# Reading side chain changes in a minibinder for TsaE

TsaE is a bacterial protein involved in making the tRNA modification threonylcarbamoyladenosine.

Target sequence: MNLKVDNIKETILIGELIGKTLSKGSIIALNGNLGAGKTVLVKGIARGLGVDEEPNSPTFVILNTYEGKYPLFHFDFYRLSSASELEDLNYKDYFYNDGISVVEWAERIKEVFPESAICIEIEIPDDIGNDSPVELRDIRIKGEEKWLLLFKNTVEQVLQT

The site is an exposed strand of TsaE, together with neighbouring loops and helical residues. The binder has 63 residues.

Starting design: RRVTPADATRLYDENDGDLELLIDALARNGARLLMIKRRRRRYIFGFLVDGEMLEIDVPFRPR

Here is the predicted structure of the unmutated complex.
Amino acid sequence: MNLKVDNIKETILIGELIGKTLSKGSIIALNGNLGAGKTVLVKGIARGLGVDEEPNSPTFVILNTYEGKYPLFHFDFYRLSSASELEDLNYKDYFYNDGISVVEWAERIKEVFPESAICIEIEIPDDIGNDSPVELRDIRIKGEEKWLLLFKNTVEQVLQT
Amino acid sequence: RRVTPADATRLYDENDGDLELLIDALARNGARLLMIKRRRRRYIFGFLVDGEMLEIDVPFRPR
């Protein structure tokens, strides 16, 4: 599923609709370049899960957890020194839990993700012209067909004109 | 000497709950903060010292 968003508010809205449609135990692998909007999308997901605190980028820690409808396990792999630090955290206790795991910089250690993980790529379009919105983003979402259909229908209901 | 949970709790309190100051203080003492859990207006901090994962549980602090 491919989406285009024009501003930060739309990125947050897409995140919110993701958070509202996730099943317990969902794992999101979130990829994109620095400044692409990964943490903005996570803020939206947190809202959709009913988290009262706004997640910040966890640039100096690997895992932040929050309370919501389901626990939110916000990982950031950017500063991993090695895969052994994930084992020191017992990361499988979070991935294989009834909470929601959202992982920024997931491409740094692809092998830890199950095939059932939702993969999200958020990118700044390559050919942004002078007339393009500064916050224009392409969002690509891969996941199980059942969830993708639910999410797509939810997005269409909210964006009905 | 090795940072203990009591040492980490003291560093959190001495820095008025400032997370960046806590991280810096832990690092200067050979500990790496890896995890922050938030539960019922409390923090659980997980930090690594000499290959061992240690935890502290402290209340949120006002700014």

The binder's first strand pairs with the backbone of target I62, L63 and T65, while its second helix lies beside target F60. Every structure and outcome here is computed, and none has been measured.

## R38L

Problem: What happens when leucine replaces arginine late in the binder's first strand?

Solution: The variant ranks far worse and cannot be placed reliably. Arginine forms a salt bridge with target E53, hydrogen bonds to N64 and rests against Y66. Leucine cannot supply those polar interactions, which probably explains the loss.

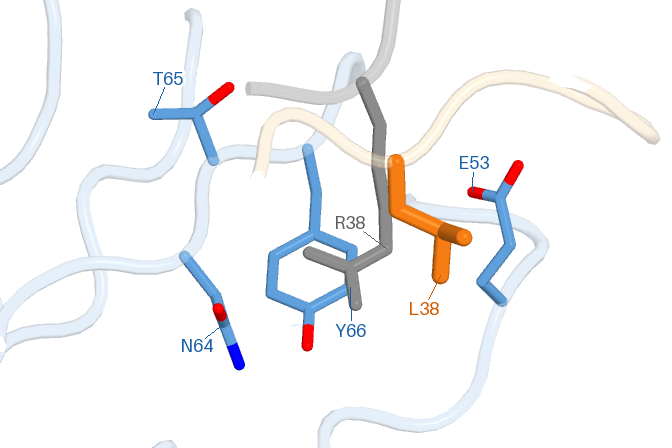
R38L near target E53, N64, T65 and Y66, with the old side chain gray, the new one orange and target residues blue. Dashes in these pictures mark polar contacts in a single prediction; the text goes by what most predictions agree on, which may be fewer bonds.

## R39N

Problem: How does asparagine fare one position further along?

Solution: It underperforms in silico, and its binding mode is uncertain. Binder R39 only grazes target E67, although removing a positive charge near that acid may cost some attraction.

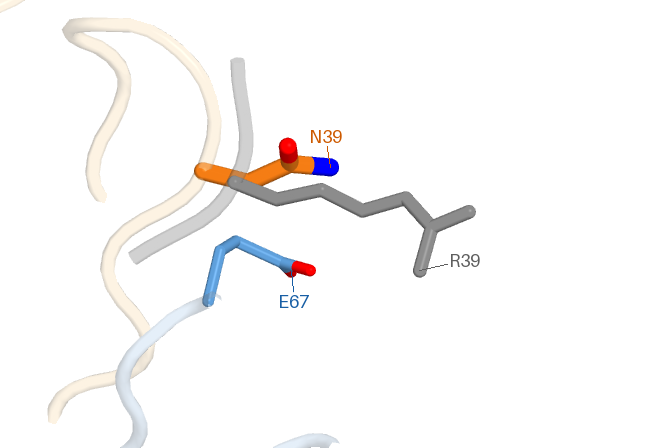
R39N beside target E67.

## R32H and K37Y

Problem: What if two basic residues in the strand become aromatic?

Solution: The pair is predicted to destabilize the complex greatly, leaving no dependable arrangement. Binder R32 originally bonds to target E85 and the R79 backbone, while binder K37 touches target T65 and hydrogen bonds to Y94. Either change could be responsible.

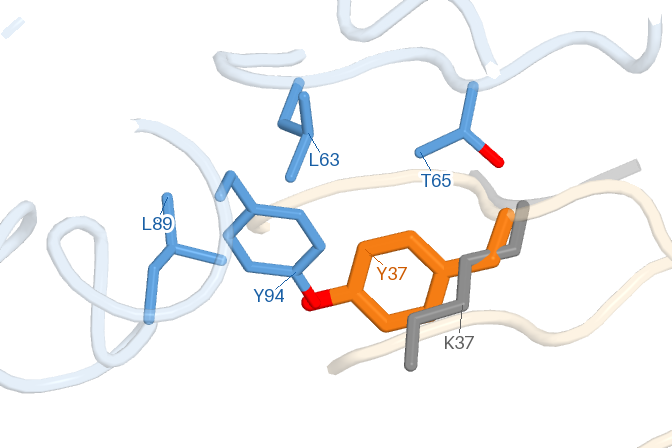
K37Y laid onto the earlier design's pose, with target L63, T65, L89 and Y94.

## M35W

Problem: What does tryptophan do in the middle of the strand?

Solution: Predicted binding is much weaker, with no settled placement. The flexible methionine fits against target L63 and L89, where a large, rigid ring may lack room.

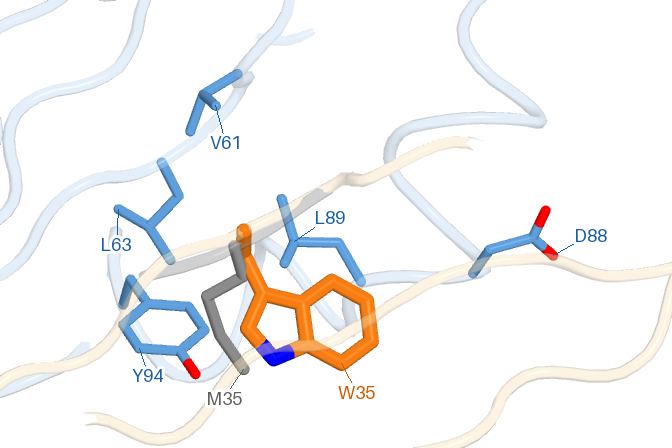
M35W among target V61, L63, D88, L89 and Y94.

## R32N and R39Y

Problem: What follows from making both ends of the strand neutral?

Solution: The ranking is essentially unchanged, so the start remains the best design so far. Binder N32 gives up the salt bridge to target E85, and two hydrogen bonds disappear elsewhere. New packing may compensate, as binder Y39 meets target E67 and binder M53 meets target L89.

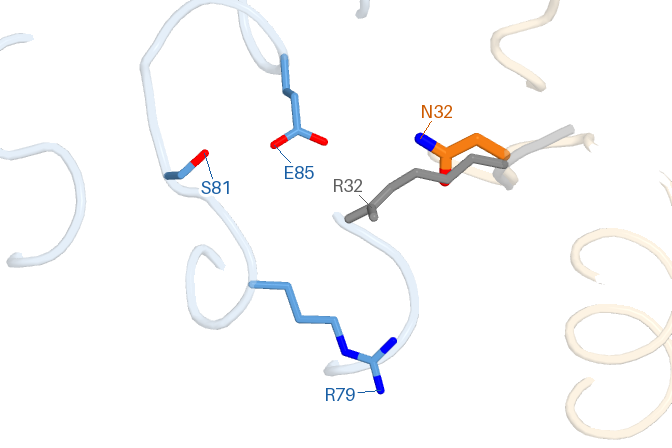
R32N near target R79, S81 and E85.

## K37Q and R38T

Problem: How do neutral polar residues compare with these adjacent charged ones?

Solution: They rank worse, and the binder's position becomes uncertain. Threonine cannot reproduce the salt bridge to target E53, and glutamine may not match lysine against target T65 and Y94. The two effects cannot be separated.

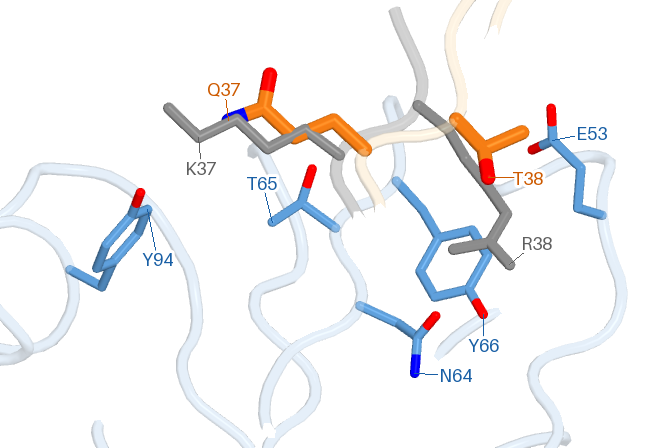
K37Q and R38T with target E53, N64, T65, Y66 and Y94.

## I23S

Problem: What happens when a small polar residue replaces isoleucine in the second helix?

Solution: The modelled interface improves, and I23S is carried forward. Isoleucine lies against target F60, whereas serine only brushes it, and binder L19 now reaches the ring. The smaller side chain may let the helix settle differently.

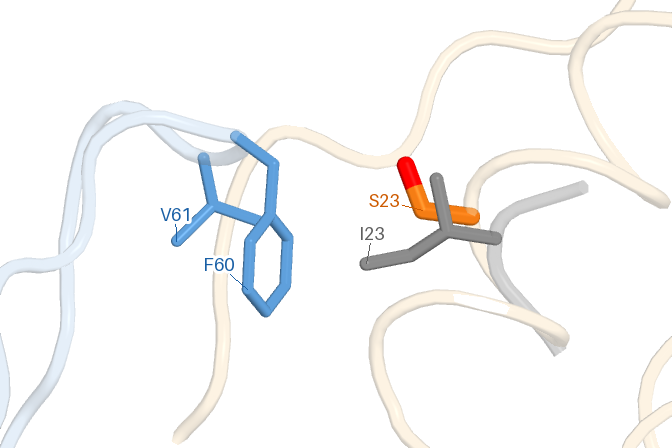
I23S beside target F60 and V61.

## L19F

Problem: How does phenylalanine fare one helical turn earlier?

Solution: It ranks about level with the best design so far and is not kept. The new ring makes less contact with target F60 than leucine does, so bringing two aromatics near each other does not ensure that they pack.

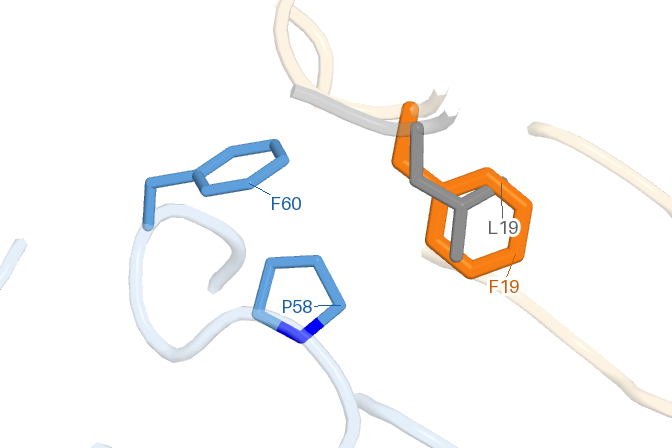
L19F near target P58 and F60.

## R38H

Problem: What does histidine do at strand position 38?

Solution: The variant is predicted to bind more tightly, and R38H joins I23S. Histidine hydrogen bonds to target E53 and N64, nestles against both as well as T65 and Y66, and keeps the backbone pairing. A compact polar ring seems to suit this patch. Binder R39 also gains a salt bridge to target E67, while binder K37 loses its packing with target T65.

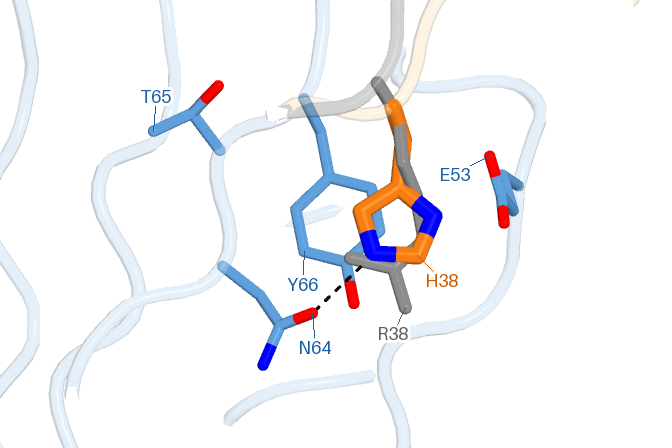
R38H with target E53, N64, T65 and Y66.

## L34D

Problem: What if an acid replaces this leucine in the strand?

Solution: The design ranks far worse and has no trustworthy docking. Binder L34 pairs through its backbone with target I62 and L63. Aspartate could do so in principle, but it favors strands less and may be repelled by target E85 and D88.

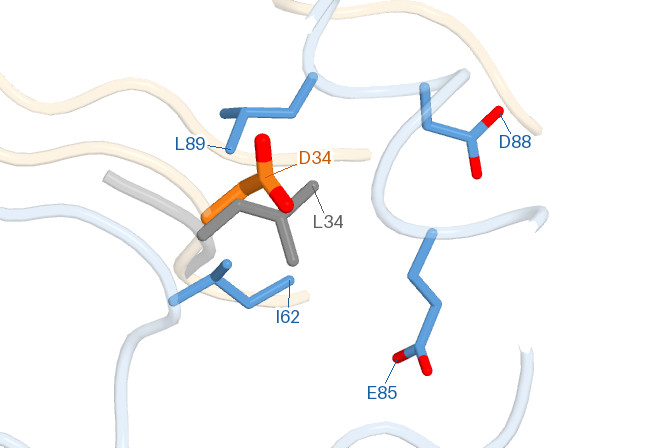
L34D laid onto the earlier design's pose, with target I62, E85, D88 and L89.

## L33G and H38N

Problem: How does the strand respond to two smaller residues?

Solution: The modelled interface deteriorates sharply. Glycine gives up most of leucine's contact with target V61 and may loosen the strand. Asparagine still bonds to target N64 but loses E53, and the salt bridge to target E67 also goes. Neither change can be blamed alone.

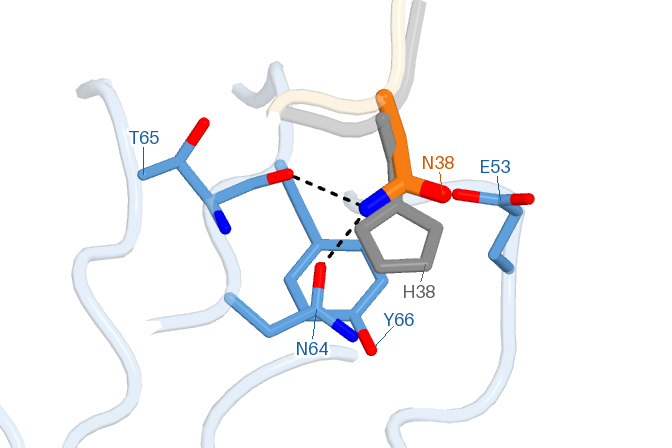
H38N with target E53, N64, T65 and Y66.

## L34F and R40H

Problem: What comes of placing rings in the strand and the following loop?

Solution: This variant underperforms in silico. Binder F34 keeps the backbone bonds and touches target I62 and L89, but binder M35 and L48 lose contact with target L89 and D88, respectively. Position 40 has no lasting contact either way, so crowding by phenylalanine is plausible, though not isolated.

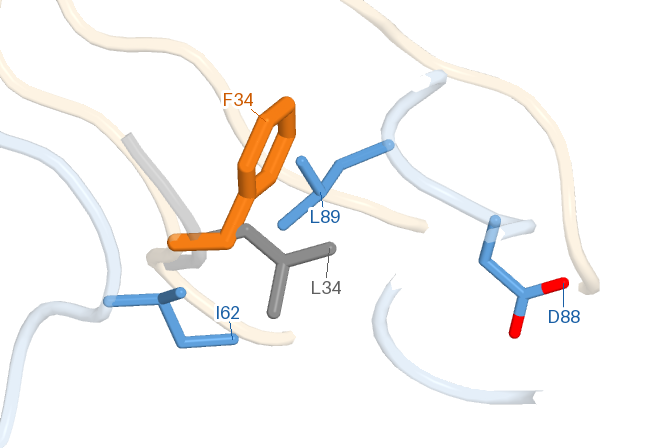
L34F near target I62, D88 and L89.

## I36V and H38F

Problem: What if one strand residue is shortened and another becomes a nonpolar ring?

Solution: Much weaker binding is predicted, without a clear binding geometry. Phenylalanine cannot make histidine's hydrogen bonds to target E53 and N64, and valine has less reach toward target V61. Both may contribute.

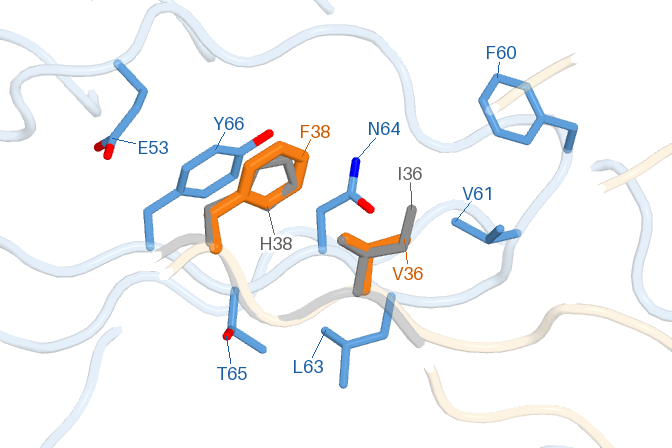
I36V and H38F with target E53, F60, V61 and L63 through Y66.

## I36L

Problem: How does leucine compare with its isomer in the strand?

Solution: It ranks far worse. The backbone bonds to target L63 and T65 survive, but the contact with V61 vanishes. Isoleucine's branching probably matters, both for fit and for its preference for strands.

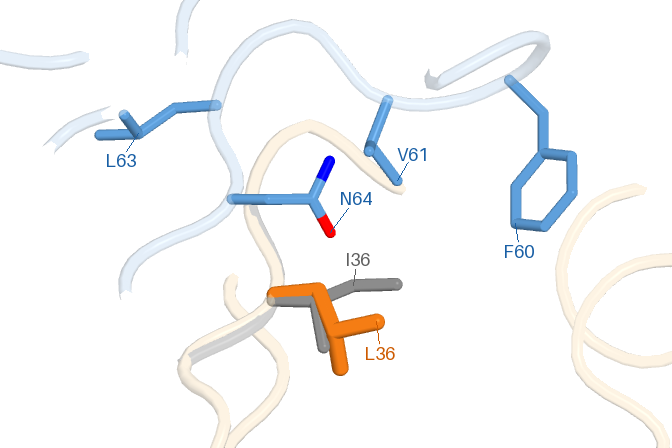
I36L near target F60, V61, L63 and N64.

## L19P and P62R

Problem: What happens when proline enters the second helix and leaves the binder's tail?

Solution: The pair outperforms the best design so far in silico, and both changes are kept. Binder P19 maintains contact with target F60, which binder I36 now also reaches. Position 62 makes no persistent contact before or after. A shift around F60 may help, but neither change is tested alone.

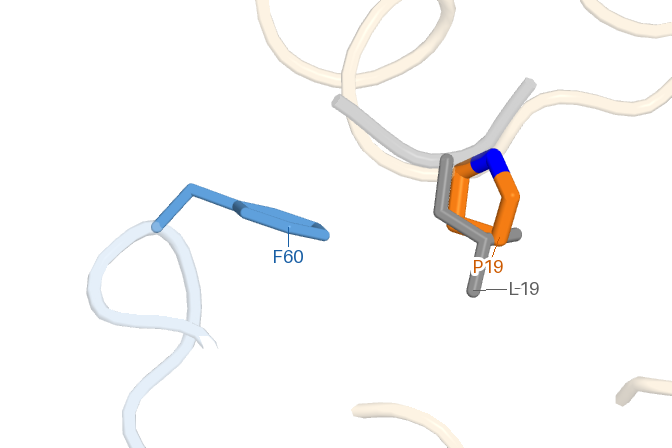
L19P beside target F60.

## I36F

Problem: What does an aromatic side chain do at strand position 36?

Solution: It is predicted to destabilize the complex severely, and no reliable placement emerges. Isoleucine fits against target F60 and V61 right beside the paired backbones, where phenylalanine is probably too bulky.

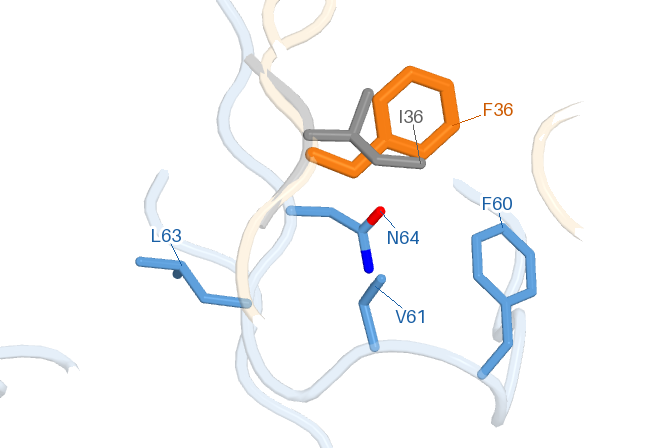
I36F near target F60, V61, L63 and N64.

## K37R

Problem: How does exchanging one positive strand residue for another turn out?

Solution: The design is predicted to bind more weakly. Lysine rests against target T65, which arginine only skims, and binder R39 loses its packing with target E67. With charge preserved, shape is the likelier cause.

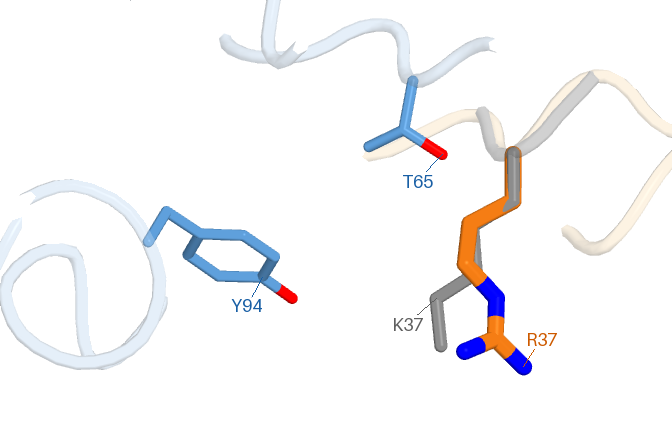
K37R beside target T65 and Y94.

## I36Q

Problem: What does a polar amide do at strand position 36?

Solution: The variant underperforms by a wide margin in silico. Backbone pairing persists, but glutamine loses the contacts with target F60 and V61, and binder H38 lets go of target E53. Isoleucine may therefore help position its neighbours too.

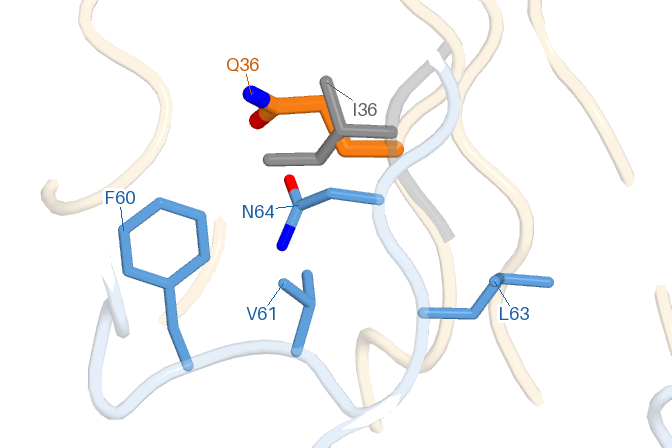
I36Q near target F60, V61, L63 and N64.

## What TsaE wants from a binder

The best design overall carries L19P, I23S, R38H and P62R. It ranks far better than the start, and its interface is predicted with confidence.

Final design: RRVTPADATRLYDENDGDPELLSDALARNGARLLMIKHRRRRYIFGFLVDGEMLEIDVPFRRR

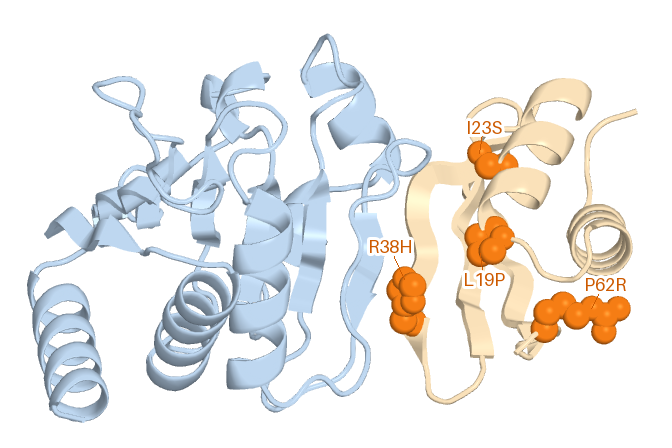
The final complex, with the target pale blue, the binder pale orange and side chains that differ from the start as orange spheres.

The predictions favor a binder strand whose positions 34 and 36 pair with the backbone of target I62, L63 and T65, supported by closely fitting hydrophobic side chains. Binder L33 and I36 cover target F60 and V61, while the flexible binder M35 meets target L63, L89 and Y94. In the helix beside target F60, serine is preferred to isoleucine at 23, and proline is accommodated at 19.

The polar end of the site favors histidine at binder position 38, bonding to both target E53 and N64. Lysine suits position 37, and arginines at 32 and 39 complement target E85 and E67, although one variant replaces both without a net cost.

The models argue against an acid at binder position 34, extra bulk at 34 through 36 and a nonpolar residue at 38. They especially favor keeping isoleucine at 36, where even leucine ranks far worse despite intact backbone pairing.